Biochemist: Which surface of the target, a bacterial DUF5659 domain-containing protein, does this nanobody cover? Both chains are numbered sequentially, with no antibody scheme.

Target: MEQNNLWRCKDLYLAAFVYSQGKELTKVEREGKTCWFVFANPNALCEELQAAYWANRGQTPPKVFADAIRSLKDLIFAQA

Starting nanobody: EVQLVESGGGLVQAGGSLRLSCVASGIISDNTAMAWYRQPPGNERDWVATIFKTLKQEADSVKGRFTVSRDNAKNTLYLQMNSLEPEDTATYYCWDYRNKIWGQGTLVTVSS

Folding the sequences together gives this model.
């Protein structure tokens, strides 16, 4: 397998949280009606962020989070 | 307000290269996703490539041949097109996801 450790997520708000933590969004994939946000995950840190998010323990600056949501929404229409 | 103007199109033989430019009249930033689309004669507009910060994504039909980039100092989006094929013949448009505006288009014709 290649060196790429990837993590994908279809939840906009979880993806925005992960993005707000400085993780690299590498692509947006569409499977039927579902849009997946795909992040580089070389140290499996996205799984830790996901766990923190669902445990209601995620922390990120509010405006950074809001801006991330807006940016990822704009990208939903990026796939042909 | 913001206007987008494409240029760099023309007639080129298969295997050739072109670089398209899209100049914005307003302020654009890295926080704004930009894209290239193309409309082949008699067909619908197809997505070609998107750039947003470090994300660069190209359609499978052009992957490895086309590269999207931007120059914030010049307020310009680029599409480098290499190894052109007759199937690449189309009017190429740039698109601003935030402002929801299209450019006027620039025609690329690839002859065999």

Structural biologist: It covers the target's helical face from Asp67 to Ala78, nearby Tyr19 and Gln79, and a stretch from Leu25 to Arg30 that is mostly strand. All structures and binding effects here are computed rather than measured.

Biochemist: What does L55F/K100R do to the binder?

Structural biologist: Leu55 in CDR2 rests against target Leu25, Thr26 and Lys27, while Lys100 in CDR3 grazes target Asp74. Predicted binding is reduced. No reliable binding geometry emerges, so neither replacement can be singled out.

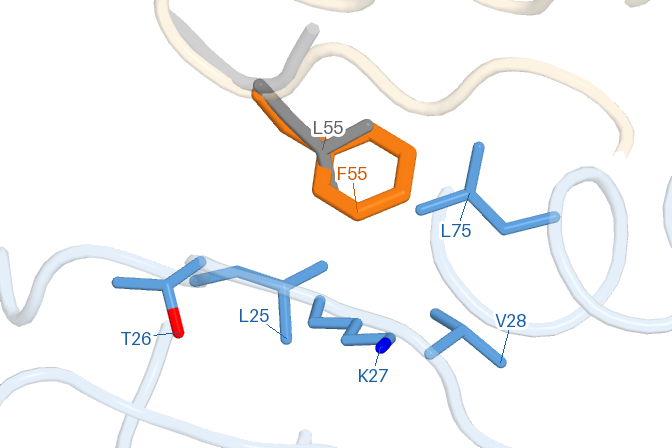
L55F beside target Leu25 to Val28 and Leu75, with the old side chain gray, the new one orange and target residues blue. Only one of the repeated predictions is pictured each time, with dashes for its possible hydrogen bonds; the text goes by what most predictions agree on, which may be fewer bonds.

Biochemist: And L55Y/R98Y?

Structural biologist: Besides Leu55, this changes Arg98 in CDR3, which forms a salt bridge with target Asp74 and lies against the like-charged target Arg70. The variant is predicted to bind worse. Its placement is uncertain, but losing the salt bridge may contribute.

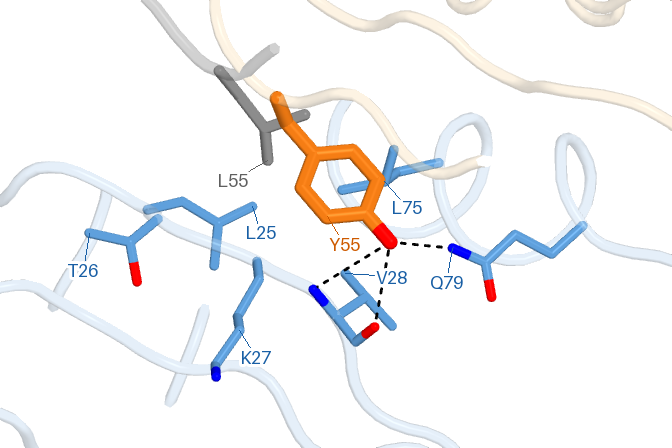
L55Y with target Leu25 to Val28, Leu75 and Gln79.

Biochemist: What about K53F/Y97N?

Structural biologist: Lys53 in CDR2 brushes target Tyr19, and Tyr97 in CDR3 covers target Asp74 and Ala78. The pair is inferior by the score, with no dependable docking. A small, polar asparagine may cover that helix poorly.

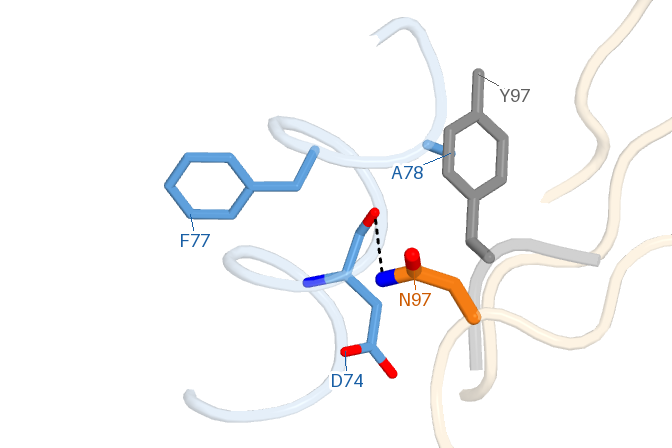
Y97N near target Asp74, Phe77 and Ala78.

Biochemist: How does D30I/M34L/F52L fare?

Structural biologist: Asp30 and Met34 in CDR1 have no lasting target contact, whereas Phe52 in CDR2 meets target Tyr19, Ser71 and Leu75. Predicted binding is essentially unchanged. Leu52 keeps the latter two contacts, binder Asn31 gains a hydrogen bond to target Tyr19, and binder Leu55 reaches target Leu75. Binder Gln57 loses its hydrogen bond to the target's Val28 backbone, so gains and losses may cancel.

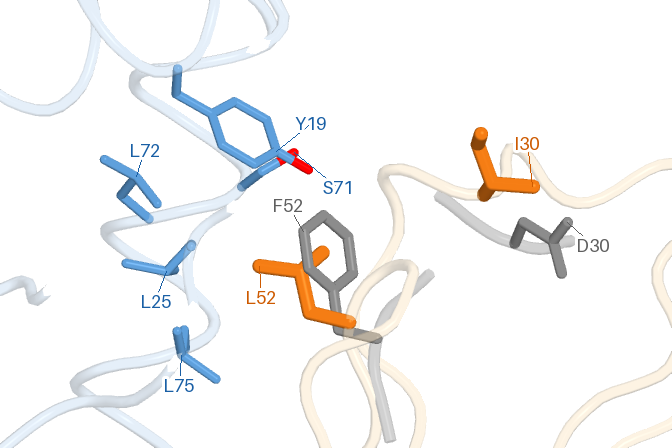
F52L and D30I, with target Tyr19, Ser71 and Leu75.

Biochemist: What happens with N31H/A33I/K53W?

Structural biologist: Asn31 and Ala33 in CDR1 and Lys53 in CDR2 lightly touch target Ser71, Leu75 and Tyr19, respectively. Predicted binding is reduced, and the complex is poorly defined. Three larger side chains may crowd the interface.

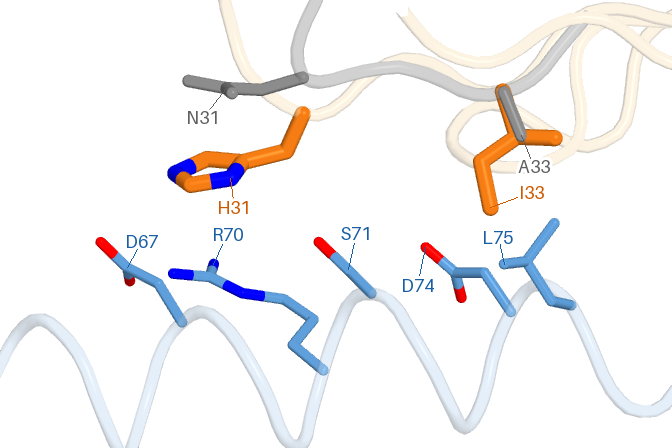
N31H and A33I overlaid on the incumbent's pose, near target Ser71, Asp74 and Leu75.

Biochemist: And A33R/L55I/K100F?

Structural biologist: Binder Leu55 lies along the target strand, while Ala33 and Lys100 skim target Leu75 and Asp74. This variant is predicted to bind worse and cannot be placed reliably. A long, charged arginine beside the target's leucine is one possible cause.

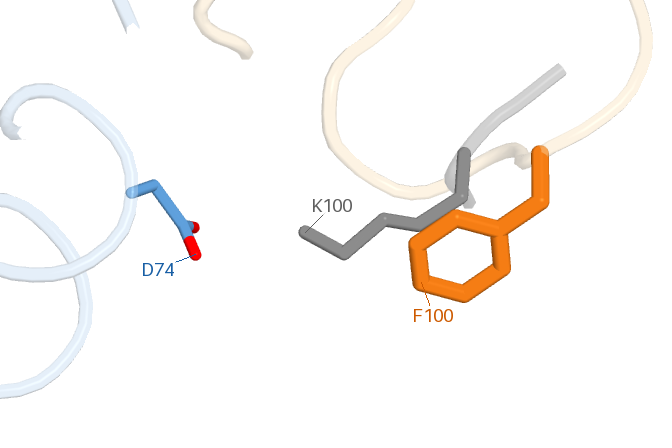
K100F overlaid on the incumbent's pose, beside target Asp74.

Biochemist: What does F52L do alone?

Structural biologist: It removes the ring that meets target Tyr19, Ser71 and Leu75. The variant is about level by the score, so the start remains the incumbent. The earlier Leu52 contact shifts recur, and binder Arg98 adds a salt bridge to target Asp67. The ring appears dispensable when leucine takes its place.

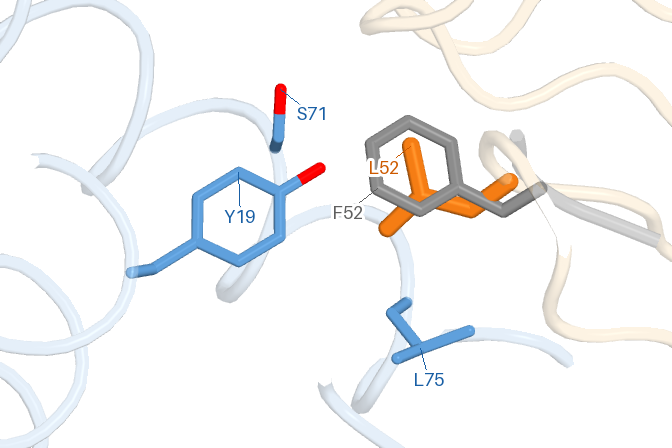
F52L with target Tyr19, Ser71 and Leu75.

Biochemist: How about F52S/Q57A/R98Q?

Structural biologist: Along with Phe52's packing and Arg98's salt bridge, this alters Gln57 in CDR2, which touches target Lys27 and hydrogen-bonds to target Gln79 and the Val28 backbone. Predicted binding is reduced. No clear arrangement emerges, plausibly because three contact points change together.

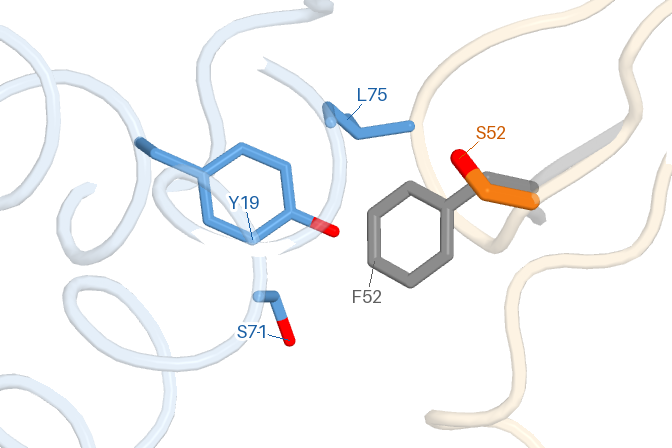
F52S overlaid on the incumbent's pose, near target Tyr19, Ser71 and Leu75.

Biochemist: And K53E/L55H/R98Q?

Structural biologist: Lys53 grazes target Tyr19, Leu55 covers the target strand, and Arg98 pairs with target Asp74. The combination is inferior by the score, with an uncertain orientation. A more polar residue at 55 and the lost charge at 98 could both matter.

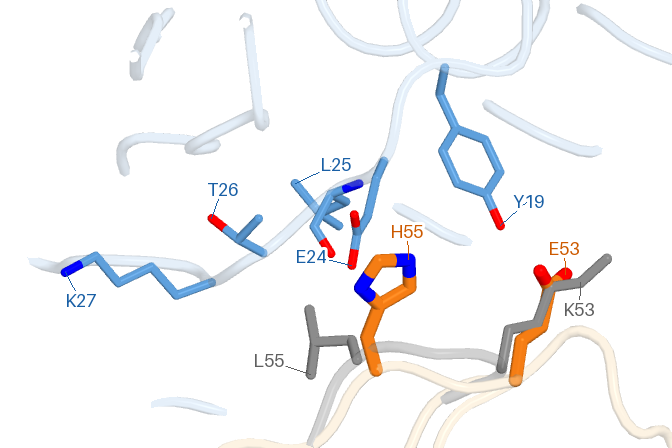
L55H and K53E overlaid on the incumbent's pose, near target Tyr19 and Glu24 to Lys27.

Biochemist: What does T54Y do?

Structural biologist: Thr54 in CDR2 only just reaches target Glu24. This replacement alone reduces predicted binding. Tyrosine may be too bulky here, though there is no trustworthy geometry to confirm that.

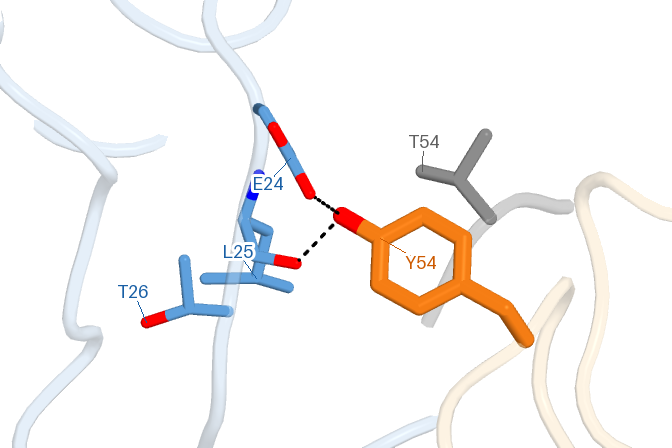
T54Y beside target Glu24, Leu25 and Thr26.

Biochemist: What about Y97D/R98T?

Structural biologist: Both original residues engage target Asp74, and Tyr97 also covers target Ala78. The variant is predicted to bind worse, without a settled position. Removing a positive charge and adding a negative one probably suits that aspartate poorly.

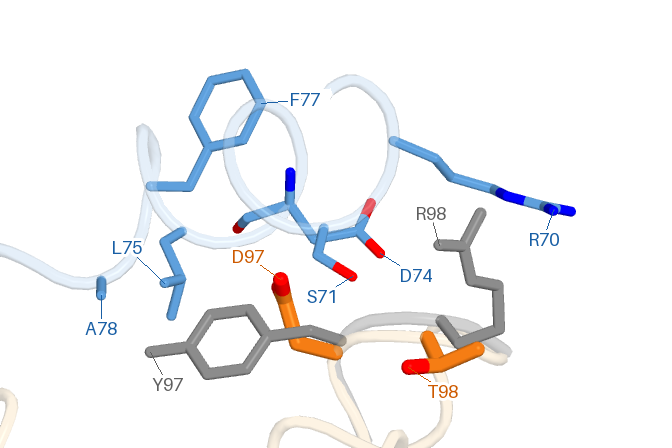
Y97D and R98T overlaid on the incumbent's pose, near target Arg70, Asp74 and Ala78.

Biochemist: And L55V/R98Y?

Structural biologist: Leu55 contacts target Leu25 to Lys27, and Arg98 bridges to target Asp74. Predicted binding is reduced. The new contacts are uncertain, but valine has less reach and tyrosine lacks the charge, so either could be responsible.

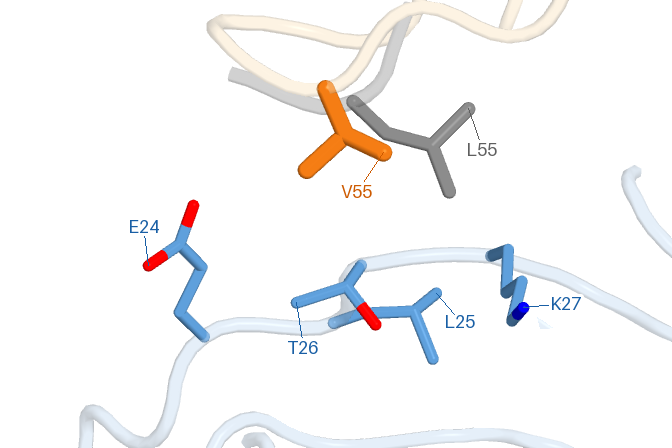
L55V overlaid on the incumbent's pose, beside target Glu24 to Lys27.

Biochemist: How does T50V/L55I fare?

Structural biologist: Thr50 in CDR2 brushes target Leu75 and Ala78, with Leu55 on the target strand. The pair is inferior by the score and has no reliable placement. Sizes hardly change, so altered branching or the missing hydroxyl may matter.

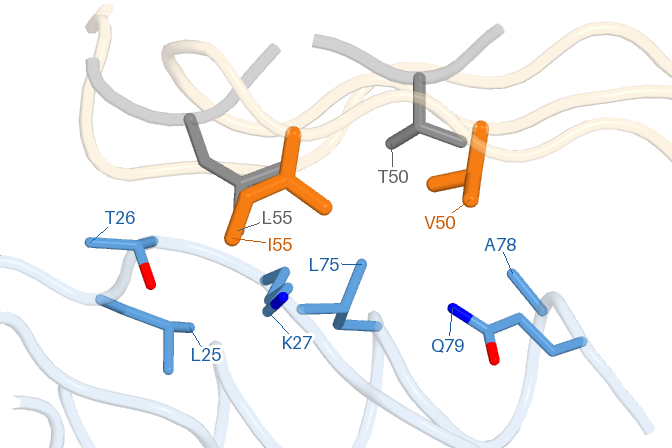
L55I and T50V with target Leu25 to Lys27, Leu75 and Ala78.

Biochemist: What happens with F52S/T54S?

Structural biologist: Phe52 sits against target Tyr19, Ser71 and Leu75, and Thr54 skims target Glu24. The variant is predicted to bind worse. Its geometry is unresolved, but serine at 52 probably offers too little nonpolar surface compared with phenylalanine or leucine.

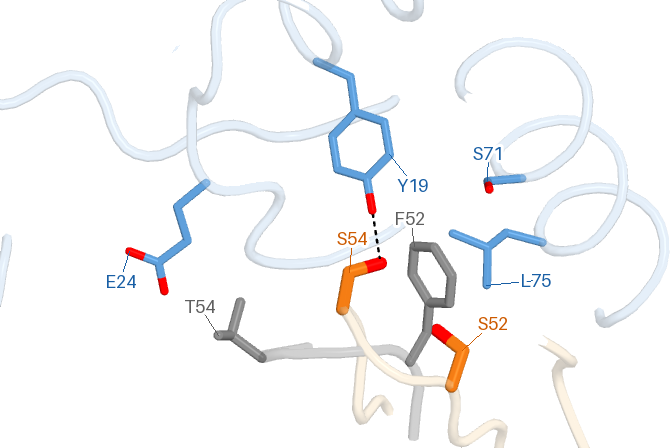
F52S and T54S near target Tyr19, Glu24, Ser71 and Leu75.

Biochemist: And A33V/F52L/L55F?

Structural biologist: Ala33 scarcely reaches target Leu75, Phe52 meets target Tyr19, Ser71 and Leu75, and Leu55 lies on target Leu25 to Lys27. Predicted binding is greatly improved, making this the incumbent.

Val33 now fits against target Ser71, Asp74 and Leu75, Leu52 retains target Ser71 and Leu75, and Phe55 spans target Leu25, Lys27, Val28 and Leu75. As with F52L alone, binder Asn31 bonds to target Tyr19, Arg98 pairs with target Asp67, and Gln57 releases the target's Val28 backbone.

Fuller hydrophobic packing around target Leu75 is the likely reason. Since F52L alone is neutral and L55F fares worse alongside K100R, the gain may come from Val33 or depend on the combination.

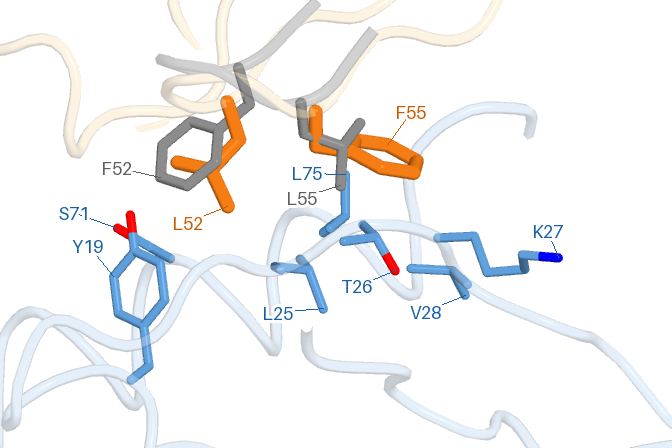
L55F and F52L with target Tyr19, Leu25 to Val28, Ser71 and Leu75.

Biochemist: What does Q57E do on that background?

Structural biologist: Gln57 here hydrogen-bonds to target Gln79. The variant is predicted to bind better and becomes the incumbent. Glu57 keeps that bond and adds a salt bridge to target Arg30, although binder Thr50 loses its packing against target Ala78. Glutamate has nearly the same shape as glutamine, so the complementary charge probably explains the gain.

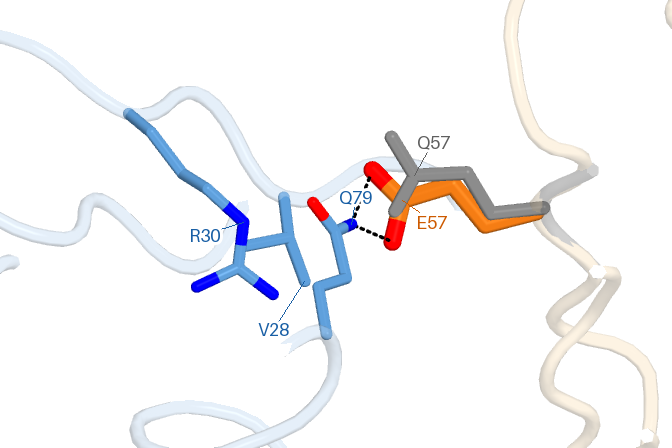
Q57E with target Val28, Arg30 and Gln79.

Biochemist: How about E58Y/Y97P?

Structural biologist: Glu58 in CDR2 has no persistent target contact, and Tyr97 covers target Asp74 and Ala78. This variant is far superior by the score, so both replacements are carried forward.

Pro97 touches the same two residues, while Tyr58 also lacks a stable contact. Binder Asn31 switches its hydrogen bond from target Tyr19 to Asp67, framework Tyr37 bonds to the target's Ala78 backbone, and binder Thr50 regains that alanine. Binder Leu52 leaves target Leu75, and Arg98 loses a backbone hydrogen bond to target Arg70.

Compact, rigid proline may let the binder settle differently against the helix, but an indirect effect of Tyr58 cannot be excluded.

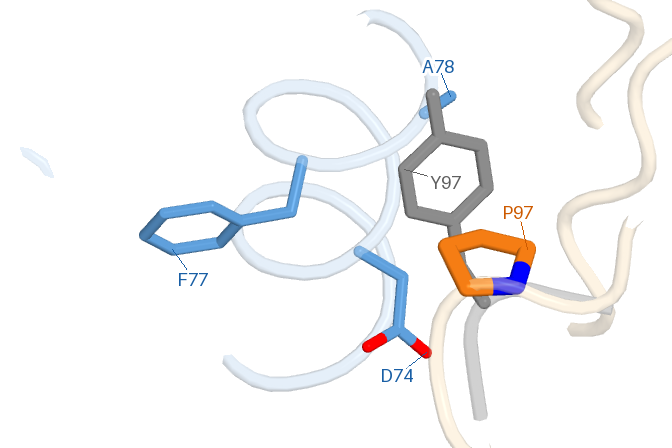
Y97P near target Asp74, Phe77 and Ala78, with the old binder overlaid on the new pose.

Biochemist: And T50D/R98M?

Structural biologist: Thr50 rests on target Ala78, while Arg98 lies against target Arg70 and forms a salt bridge with target Asp74. Predicted binding is sharply reduced, with no credible docking, and the incumbent stays. Placing a carboxylate against alanine and removing the salt bridge could both be costly.

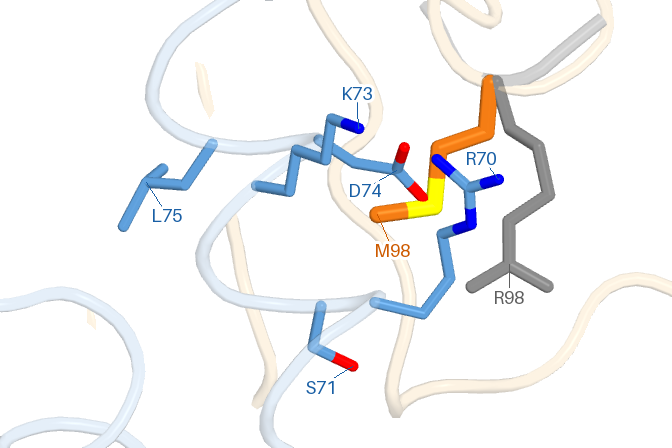
R98M overlaid on the incumbent's pose, near target Arg70, Lys73 and Asp74.

Biochemist: What about K53R/F55L/E57Q?

Structural biologist: Lys53 grazes target Tyr19, Phe55 covers target Leu25 to Val28 and Leu75, and Glu57 engages target Arg30 and Gln79. The variant is predicted to bind worse and is not kept.

Arg53 packs against and hydrogen-bonds to target Tyr19, which binder Asn31 and Leu52 also regain. However, Asn31 leaves target Asp67, Leu55 misses target Val28, and Gln57 trades both partners for target Lys27 and the Val28 backbone. The lost salt bridge and ring probably outweigh the added contacts.

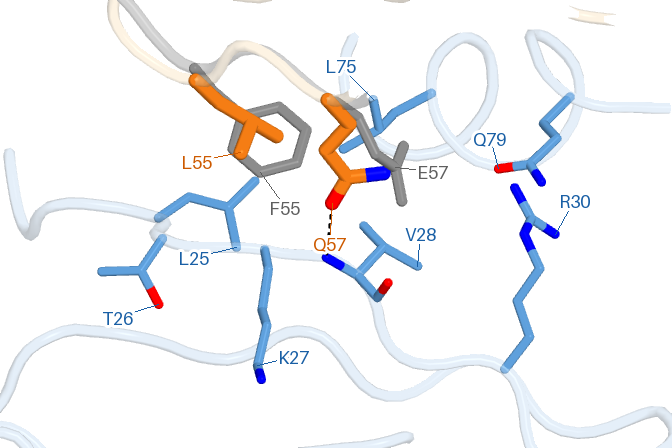
F55L and E57Q with target Leu25 to Val28, Arg30, Leu75 and Gln79.

Biochemist: Which design is best overall?

Structural biologist: The one carrying A33V/F52L/L55F/Q57E/E58Y/Y97P. It is predicted to bind far better than the start, with a confidently modelled interface.

Its sequence: EVQLVESGGGLVQAGGSLRLSCVASGIISDNTVMAWYRQPPGNERDWVATILKTFKEYADSVKGRFTVSRDNAKNTLYLQMNSLEPEDTATYYCWDPRNKIWGQGTLVTVSS

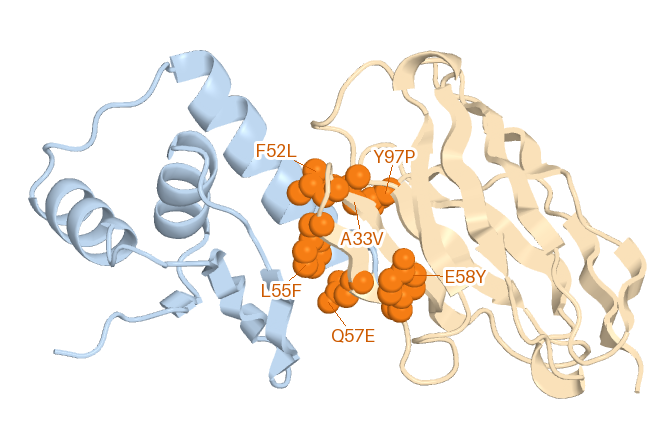
The whole final complex, with the target pale blue, the binder pale orange and side chains that differ from the start as orange spheres.

Biochemist: So what does this target want from a binder?

Structural biologist: The predictions favor fitted hydrophobic side chains across the target's Ser71, Leu75 and neighboring strand: valine at binder position 33, leucine at 52 and phenylalanine at 55, taken as a set. They also favor complementary charges, with binder Glu57 facing target Arg30 and binder Arg98 facing target Asp74. Around target Ala78, they favor binder Pro97, introduced together with Tyr58, supported by packing from Thr50 and Trp95 and hydrogen bonds from Tyr37 to the target backbone.

They argue against tyrosine at binder position 54. Less directly, because these replacements come in combinations, they disfavor serine at 52, isoleucine or arginine at 33, aspartate at 50 or 97, and giving up Arg98.